Fitting a Helical Minibinder to Shikimate Kinase

The site considered here on shikimate kinase from Eubacteriales mixes greasy side chains with acidic and basic ones and stretches of exposed backbone. A binder must cover the nonpolar surface while finding partners for any polar groups it buries. All structures and binding outcomes below are computer predictions, not measurements.

The target sequence is MKNIVLVGFMGSGKSSIGHRLARKLGYQFVDTDYAIEEVTGLTVEQIFAKHGIKRFRGEEVLLVSKLADKEGVVIATGGGLVLNSQNVEKLQQNGIFICLQASPETICKRVKNKRTRPLLARGNLKEKVIKLLQERKDAYDMADLTISTDHLEPDDIVKIIYKFLLERGVIHGNHSG

The starting binder, 63 residues in three helices, is SEEEKEAREIKEFFLEMAIYLLDKGKDLEKIRKVLEEFVKNIKSPKIKKEAAQFVKQLMKALQ

The predicted pose of the binder on its target:
């Protein structure tokens, strides 16, 4: 039973889609950022502010080592976890990678919708998101399926993933579950 | 160079962290404090200066 690894830039809907997919499959769900908080007893911002990027990346490596030995898990990865090729290699041993892709416009809208103030989406945020996406253009090339989420509802995205997994023989219909 | 790569990675991380904290409903003051604390711990004076400048630009973009 393979793991399903969701990758993509932050704001692409990995955690929301991952939770829905896990429920549909009867799989366990893990959000890697949340799992790191549970193990360390520190929030993501506390880890970064007090211990730095290296500590956070180290926690990601430890978590990936544990997850690579599991099966039947939907894993929503932090946006930078797959920048480490060793993490990718470990998860690829028993994992199917699905990239959830979103345009800069969609990412900004999703962040804005979490706040009641549209001013945060104005001006330079879109430009900074565009630049970061360009710098990460190849970061998710390992994906077995890439879905553009800009004009799809969460349930539509889950249906696309489910169909792909059936076609690949990763999961079976009602007979083998 | 390795310093240029590190500075770029830090800027990417700052944008990621800002978006992450916004998604969690944190206000701009909290976001500023988190990023400034990170900057205080940067060892390289060149990278620290560049990161501090980026925090100012990022916080302005978020207002």
């Amino acid at each position: 039973m393979k793991n399903i690894v969701l990758v993509g830039f932050m704001g692409s809907g990995k955690s929301s889609i991952g939770h829905r997919l896990a429920r549909k499959l009867g799989y366990q769900f893990v959000d890697t950022d949340y799992a790191i908080e549970e193990v360390t007893g520190l929030t993501v911002e506390q880890i970064f502010a007090k211990h730095g990027i290296k500590r956070f990346r180290g926690e990601e490596v430890l978590l990936v080592s544990k997850l690579a030995d599991k099966e039947g898990v939907v894993i929503a990865t932090g946006g930078g976890l797959v920048l480490n090729s060793q993490n990718v290699e470990k998860l690829q041993q028993n994992g199917i990678f699905i990239c959830l892709q979103a345009s800069p416009e969609t990412i900004c809208k999703r962040v804005k919708n979490k706040r009641t103030r549209p001013l945060l989406a104005r001006g330079n945020l879109k430009e900074k998101v565009i630049k970061l996406l360009q710098e990460r253009k190849d970061a998710y090339d390992m994906a077995d399926l890439t879905i553009s989420t800009d004009h799809l509802e969460p349930d539509d995205i889950v249906k696309i993933i489910y169909k792909f997994l059936l076609e690949r023989g990763v999961i079976h219909g009602n007979h083998s579950g | 160079s390795e310093e240029e790569k590190e500075a770029r990675e830090i800027k990417e991380f700052f944008l990621e962290m800002a978006i992450y904290l916004l998604d969690k409903g944190k206000d701009l003051e909290k976001i500023r404090k988190v990023l400034e604390e990170f900057v205080k711990n940067i060892k390289s004076p060149k990278i620290k200066k560049e990161a501090a400048q980026f925090v100012k630009q990022l916080m302005k973009a978020l207002q």

Each design mutates the best binder so far, called the parent.

If we introduce p.Glu37Gly and p.Phe38His into the binder's second helix, predicted binding loosens. In the parent, Glu37 rests on target Ala49, and Phe38 on target Phe48, Gly52 and Ile53. The mutant cannot be placed reliably. Glycine may destabilize the helix, and histidine may be too polar here.

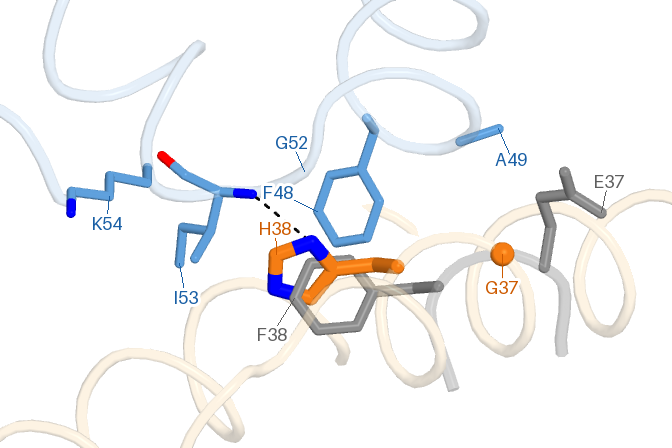
Binder mutations p.Glu37Gly and p.Phe38His near target Phe48, Ala49 and Ile53, with old side chains gray, new ones orange and target residues blue. The close-ups each come from a single predicted structure, whose polar contacts are dashed; the text goes by what most predictions agree on, which may be fewer bonds.

Carrying p.Leu15Met and p.Tyr20Asn, the binder is predicted to be weaker than the parent. Both lie in the first helix, where Leu15 meets target Lys128 and Leu132, and Tyr20 covers target Val44. No dependable complex emerges. Small, polar asparagine plausibly leaves the valine uncovered, though methionine may share the blame.

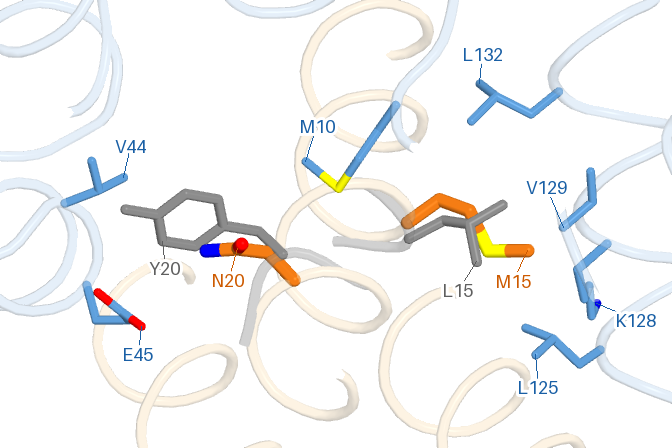
Mutations p.Leu15Met and p.Tyr20Asn, with target Val44, Lys128 and Leu132.

For p.Glu16Gln with p.Leu28Ile, the computed verdict is weakened binding. Binder Glu16 lies against target Met10 and forms a salt bridge with target Arg136, whereas binder Leu28 has no consistent partner. The new arrangement is uncertain, but the lost charge is a reasonable suspect.

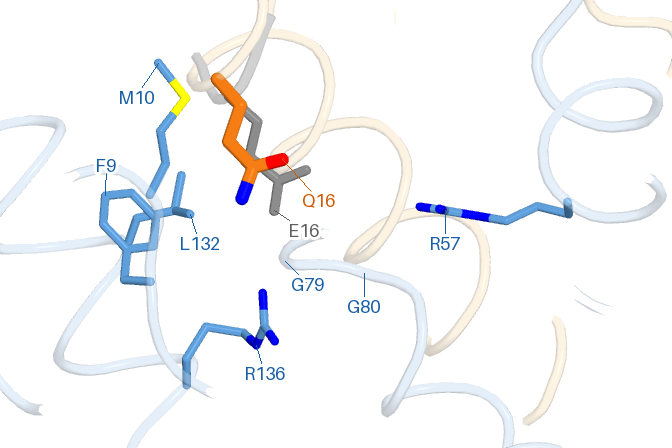
Mutation p.Glu16Gln, with target Phe9, Met10 and Arg136.

If the binder takes on p.Phe38Ala, its modelled engagement with the target is enhanced. Alanine keeps the contact with target Phe48 but gives up Gly52 and Ile53, and the salt bridge from binder Asp23 to target Lys114 disappears. These losses do not explain a gain; perhaps the ring was crowding the interface. This design becomes the parent.

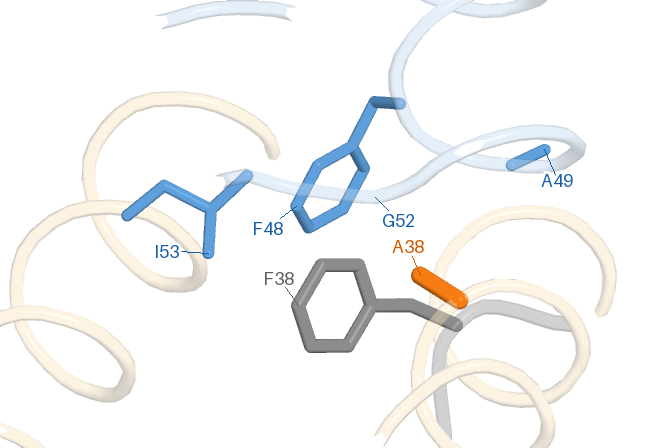
Mutation p.Phe38Ala, with target Phe48, Gly52 and Ile53.

When p.Leu22Phe and p.Gln63Glu are applied, predicted binding persists about unchanged. Binder Leu22 touches target Thr116, while phenylalanine spreads from Val111 to Leu119 and adds a backbone hydrogen bond with Asn113. The binder's terminal residue keeps its backbone hydrogen bond with target Arg122. Broader contact brings no evident benefit, and the parent stays.

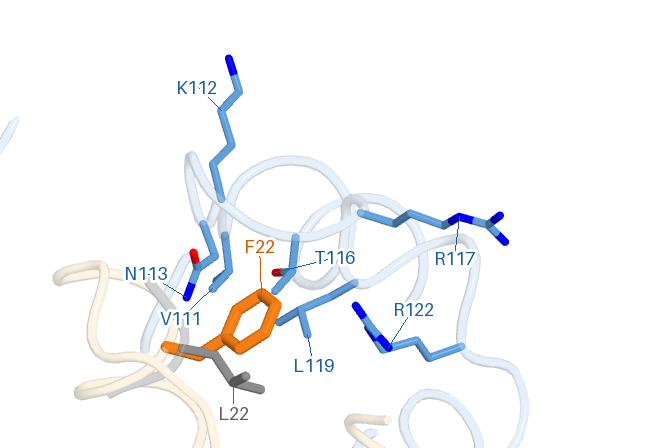
Mutation p.Leu22Phe, with target Val111, Asn113, Thr116 and Leu119.

Introducing p.Arg8Val and p.Tyr20Gly gives looser predicted binding. In the parent, Arg8 lies against target Glu135, and Tyr20 against target Met10 and Val44. The mutant has no trustworthy placement. Both new residues are poor helix formers, and losing the tyrosine ring may again expose nonpolar surface.

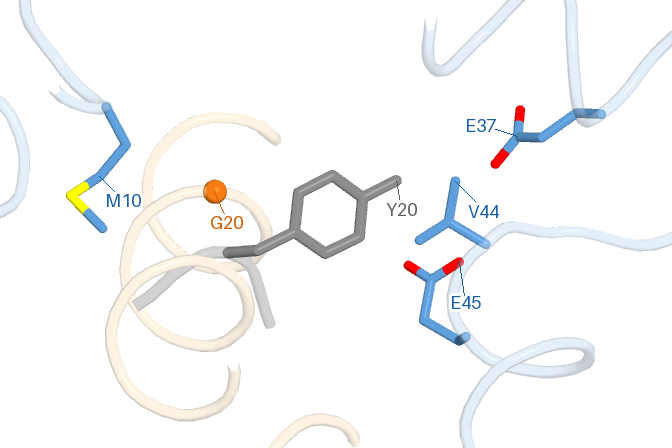
Mutation p.Tyr20Gly, with target Met10 and Val44.

With p.Glu12Arg, the binder is expected to be far weaker than the parent. Binder Glu12 touches target Leu132 and pairs with Arg136, although it also lies near the like charge of Glu135. No convincing complex forms with arginine, which probably puts a long, positive side chain too close to target Arg136.

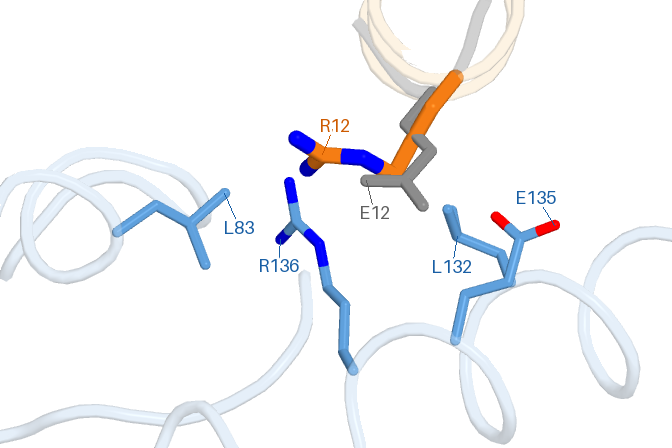
Mutation p.Glu12Arg, with target Leu132, Glu135 and Arg136.

The prediction for p.Met17Gln with p.Ala38Phe is greatly weakened binding. Binder Met17 lies across target Val44, Glu45 and Phe48, and binder Ala38 also meets Phe48. The mutant's position is unresolved. Restoring the ring presumably undoes the earlier gain, and the size of the drop suggests that polar glutamine also suits this patch poorly.

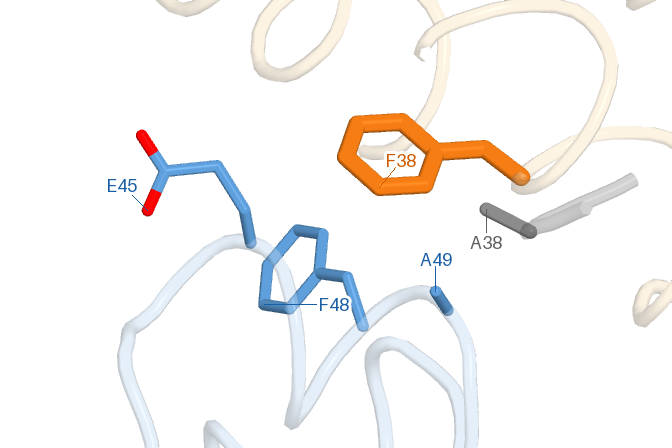
Mutation p.Ala38Phe, with target Glu45, Phe48 and Ala49.

If the binder takes on p.Glu12Gln, p.Phe13Tyr and p.Asp23Lys, its predicted engagement is greatly enhanced. Gln12 trades a salt bridge for hydrogen bonds to target Arg136, Tyr140 and the Gly79 backbone, and no longer sets a negative charge beside target Glu135. Tyr13 keeps the old ring's contacts with target Phe48, Ile53 and Phe56 and, now bearing a hydroxyl, bonds to Glu60 and the Gly80 backbone. Lys23 still touches target Val111 but loses aspartate's bond to the Lys112 backbone.

Elsewhere, binder Glu6 and Glu9 gain salt bridges to target Arg57, while binder Glu16 loses its bridge to Arg136. The new polar network is a likely source of the gain, although no mutation is tested alone. All three pass into the new parent.

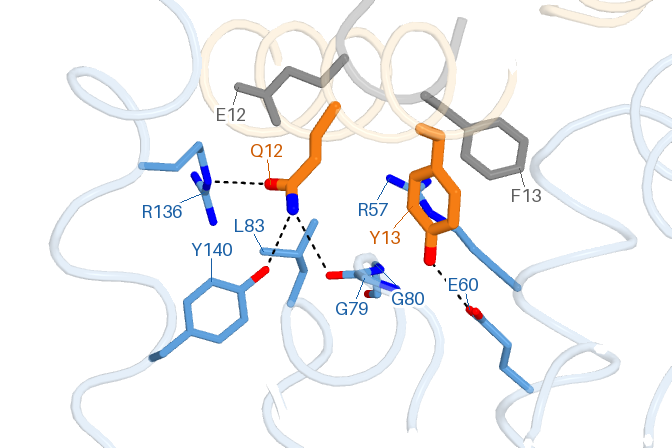
Mutations p.Phe13Tyr and p.Glu12Gln, with target Glu60, Gly79, Gly80, Arg136 and Tyr140.

When p.Ile19Met and p.Asn41Lys are applied, modelled binding strengthens. Like isoleucine, binder Met19 touches target Phe9 and Val111, but it leaves Met10 and reaches Ile107 and Val129. Its flexible chain may fit this hydrophobic recess better. Binder Lys41 retains the hydrogen bond to the target's Ala49 backbone and adds contact with Lys50. Either could be responsible, and both are carried forward.

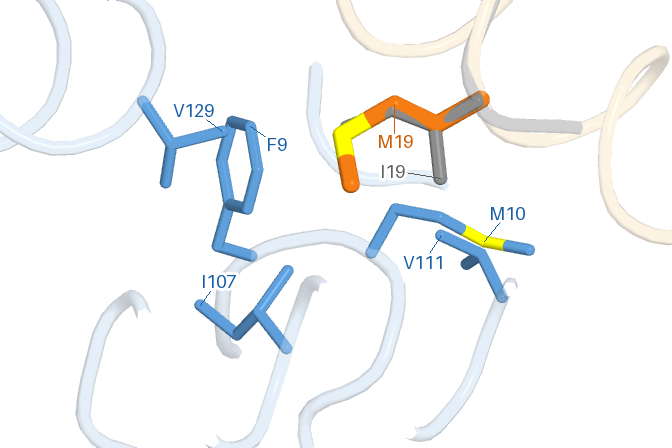
Mutation p.Ile19Met, with target Phe9, Ile107, Val111 and Val129.

If we introduce p.Gln57Glu in the third helix, predicted binding holds steady. A hydrogen bond to target Lys128 becomes a salt bridge, and binder Lys26 gains another with target Glu45. The cost of taking charges out of water may offset their attraction. The parent is retained.

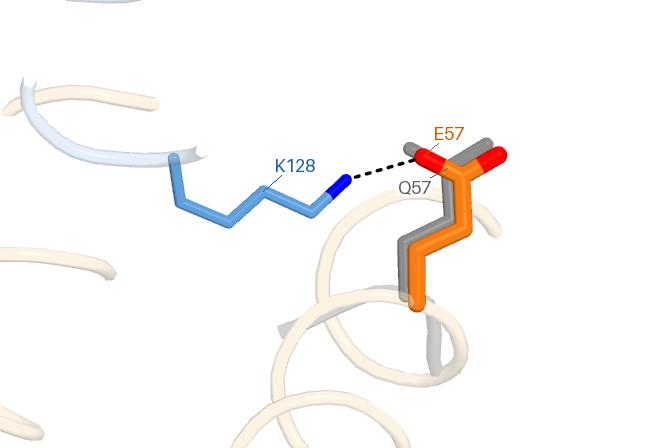
Mutation p.Gln57Glu, with target Lys128.

Carrying p.Leu22Ser and p.Val34Leu, the binder is predicted to be weaker. Ser22 only grazes the target, lacking leucine's packing against Thr116 and backbone bond with Asn113. Leu34 adds target Phe48 to valine's contact with Glu45, but binder Lys41 loses its bond to target Ala49. Too little bulk at position 22, or too much at 34, could be the cause.

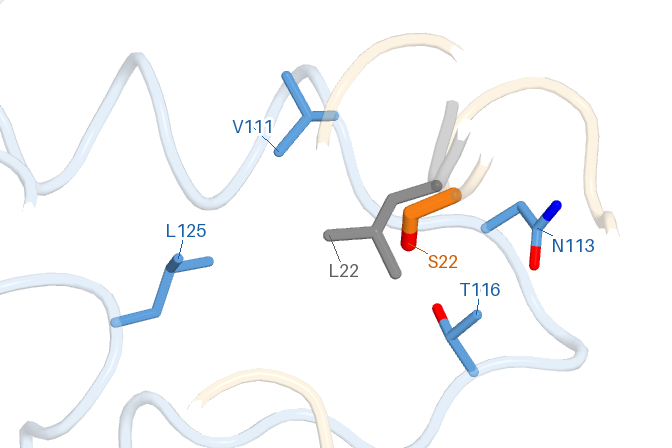
Mutation p.Leu22Ser, with target Val111, Asn113 and Thr116.

For p.Leu15Phe, the computed outcome is essentially unchanged binding. The ring keeps leucine's contacts with target Val129 and Leu132 but loses Phe9. Binder Met19 also shifts from target Phe9, Ile107 and Val129 toward Met10. The hydrophobic packing seems to rearrange without net profit, so leucine stays.

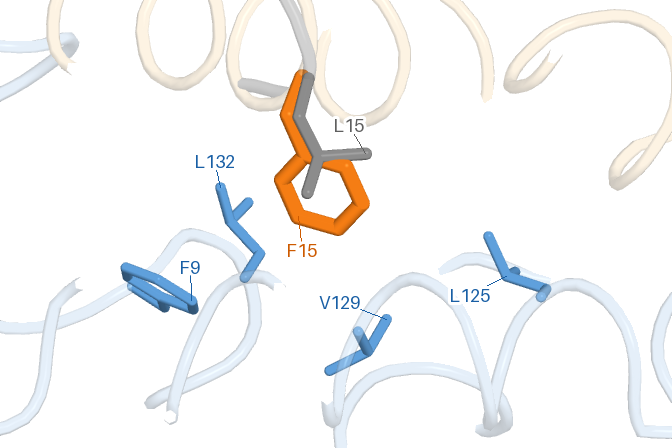
Mutation p.Leu15Phe, with target Phe9, Val129 and Leu132.

If the binder takes on p.Val34Lys and p.Gln63Glu, its expected engagement is severely impaired. In the parent, Val34 rests on target Glu45, and Gln63 merely brushes target Leu119 and Arg122. No reliable complex results. Because Glu63 was tolerated in an earlier design, lysine is the likelier cause: despite the nearby acid, it may not fit where compact valine does.

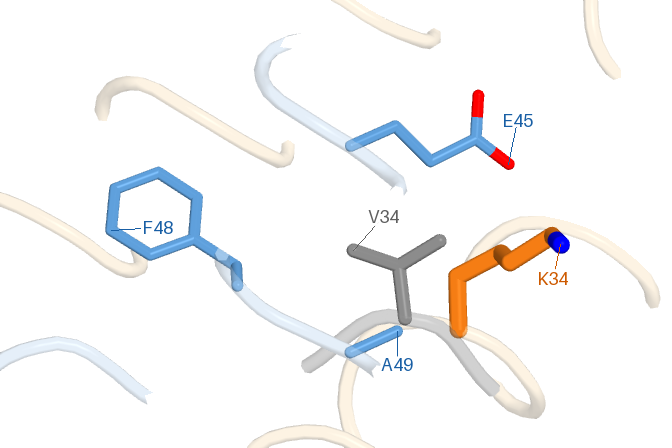
Mutation p.Val34Lys, with target Glu45, Phe48 and Ala49.

When p.Lys5Arg, p.Lys11Leu and p.Glu16Leu are applied, predicted binding weakens. Binder position 5 stays clear of the target, and Leu11 settles on target Leu132, which lysine only skimmed. Leu16 still touches target Phe9 and Gly79 but cannot make glutamate's hydrogen bond to the Met10 backbone. Binder Gln12 also loses its bonds to target Gly79 and Tyr140, so the added hydrophobic contact may not repay the polar losses.

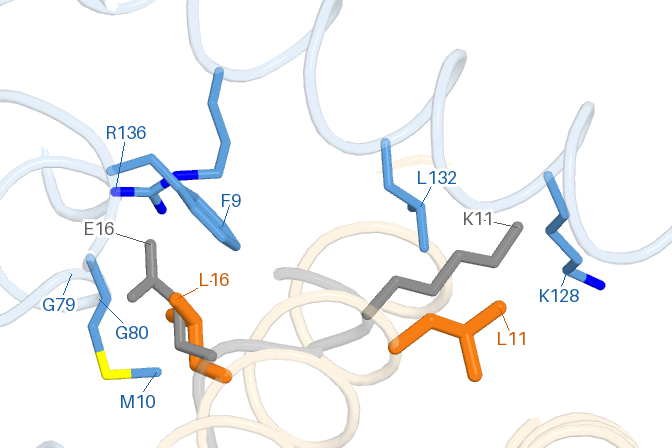
Mutations p.Glu16Leu and p.Lys11Leu, with target Phe9, Met10, Gly79 and Leu132.

Introducing p.Met19Leu and p.Leu22Phe leaves predicted binding about level. Leu19 holds target Phe9 and Val111, exchanging Ile107 and Val129 for Met10 and Leu125. Phe22 preserves the interactions with target Asn113 and Thr116 and adds Leu120. Both positions appear to accept more than one hydrophobic shape, and the parent stands.

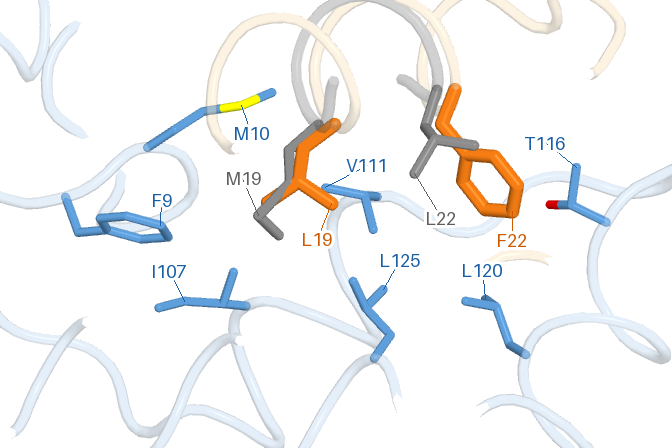
Mutations p.Met19Leu and p.Leu22Phe, with target Phe9, Val111, Thr116 and Leu120.

The best design therefore combines p.Glu12Gln, p.Phe13Tyr, p.Ile19Met, p.Asp23Lys, p.Phe38Ala and p.Asn41Lys. It is predicted to bind far better than the starting binder, through a confidently modelled interface.

Its sequence is SEEEKEAREIKQYFLEMAMYLLKKGKDLEKIRKVLEEAVKKIKSPKIKKEAAQFVKQLMKALQ

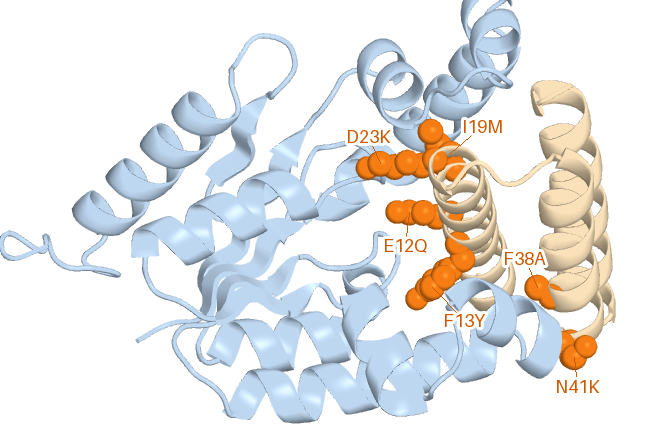
The final complex, with the target pale blue, the binder pale orange and side chains that differ from the start as orange spheres.

The predictions favor a binder whose first helix carries most of the interface. Its polar core is neutral Gln12 facing target Gly79, Arg136 and Tyr140, Tyr13 reaching target Glu60 and Gly80, and Glu16 bonding to the target's Met10 backbone, with acids at positions 6 and 9 meeting target Arg57. Around this core they favor hydrophobic side chains at binder positions 15 and 19 near target Phe9 and Val129, at 17 and 20 over target Val44, and at 22 against target Thr116. On the second helix, compact residues at 34 and 38 suit the surface around target Glu45 and Phe48.

The clearest things to avoid in the binder are arginine at 12 and a bulky ring at 38. Designs that replace Glu16, Met17, Tyr20 or Val34, or shrink Leu22, also fare worse, though always alongside other mutations. Larger rings at 15 or 22 and a salt bridge from position 57 bring no predicted advantage.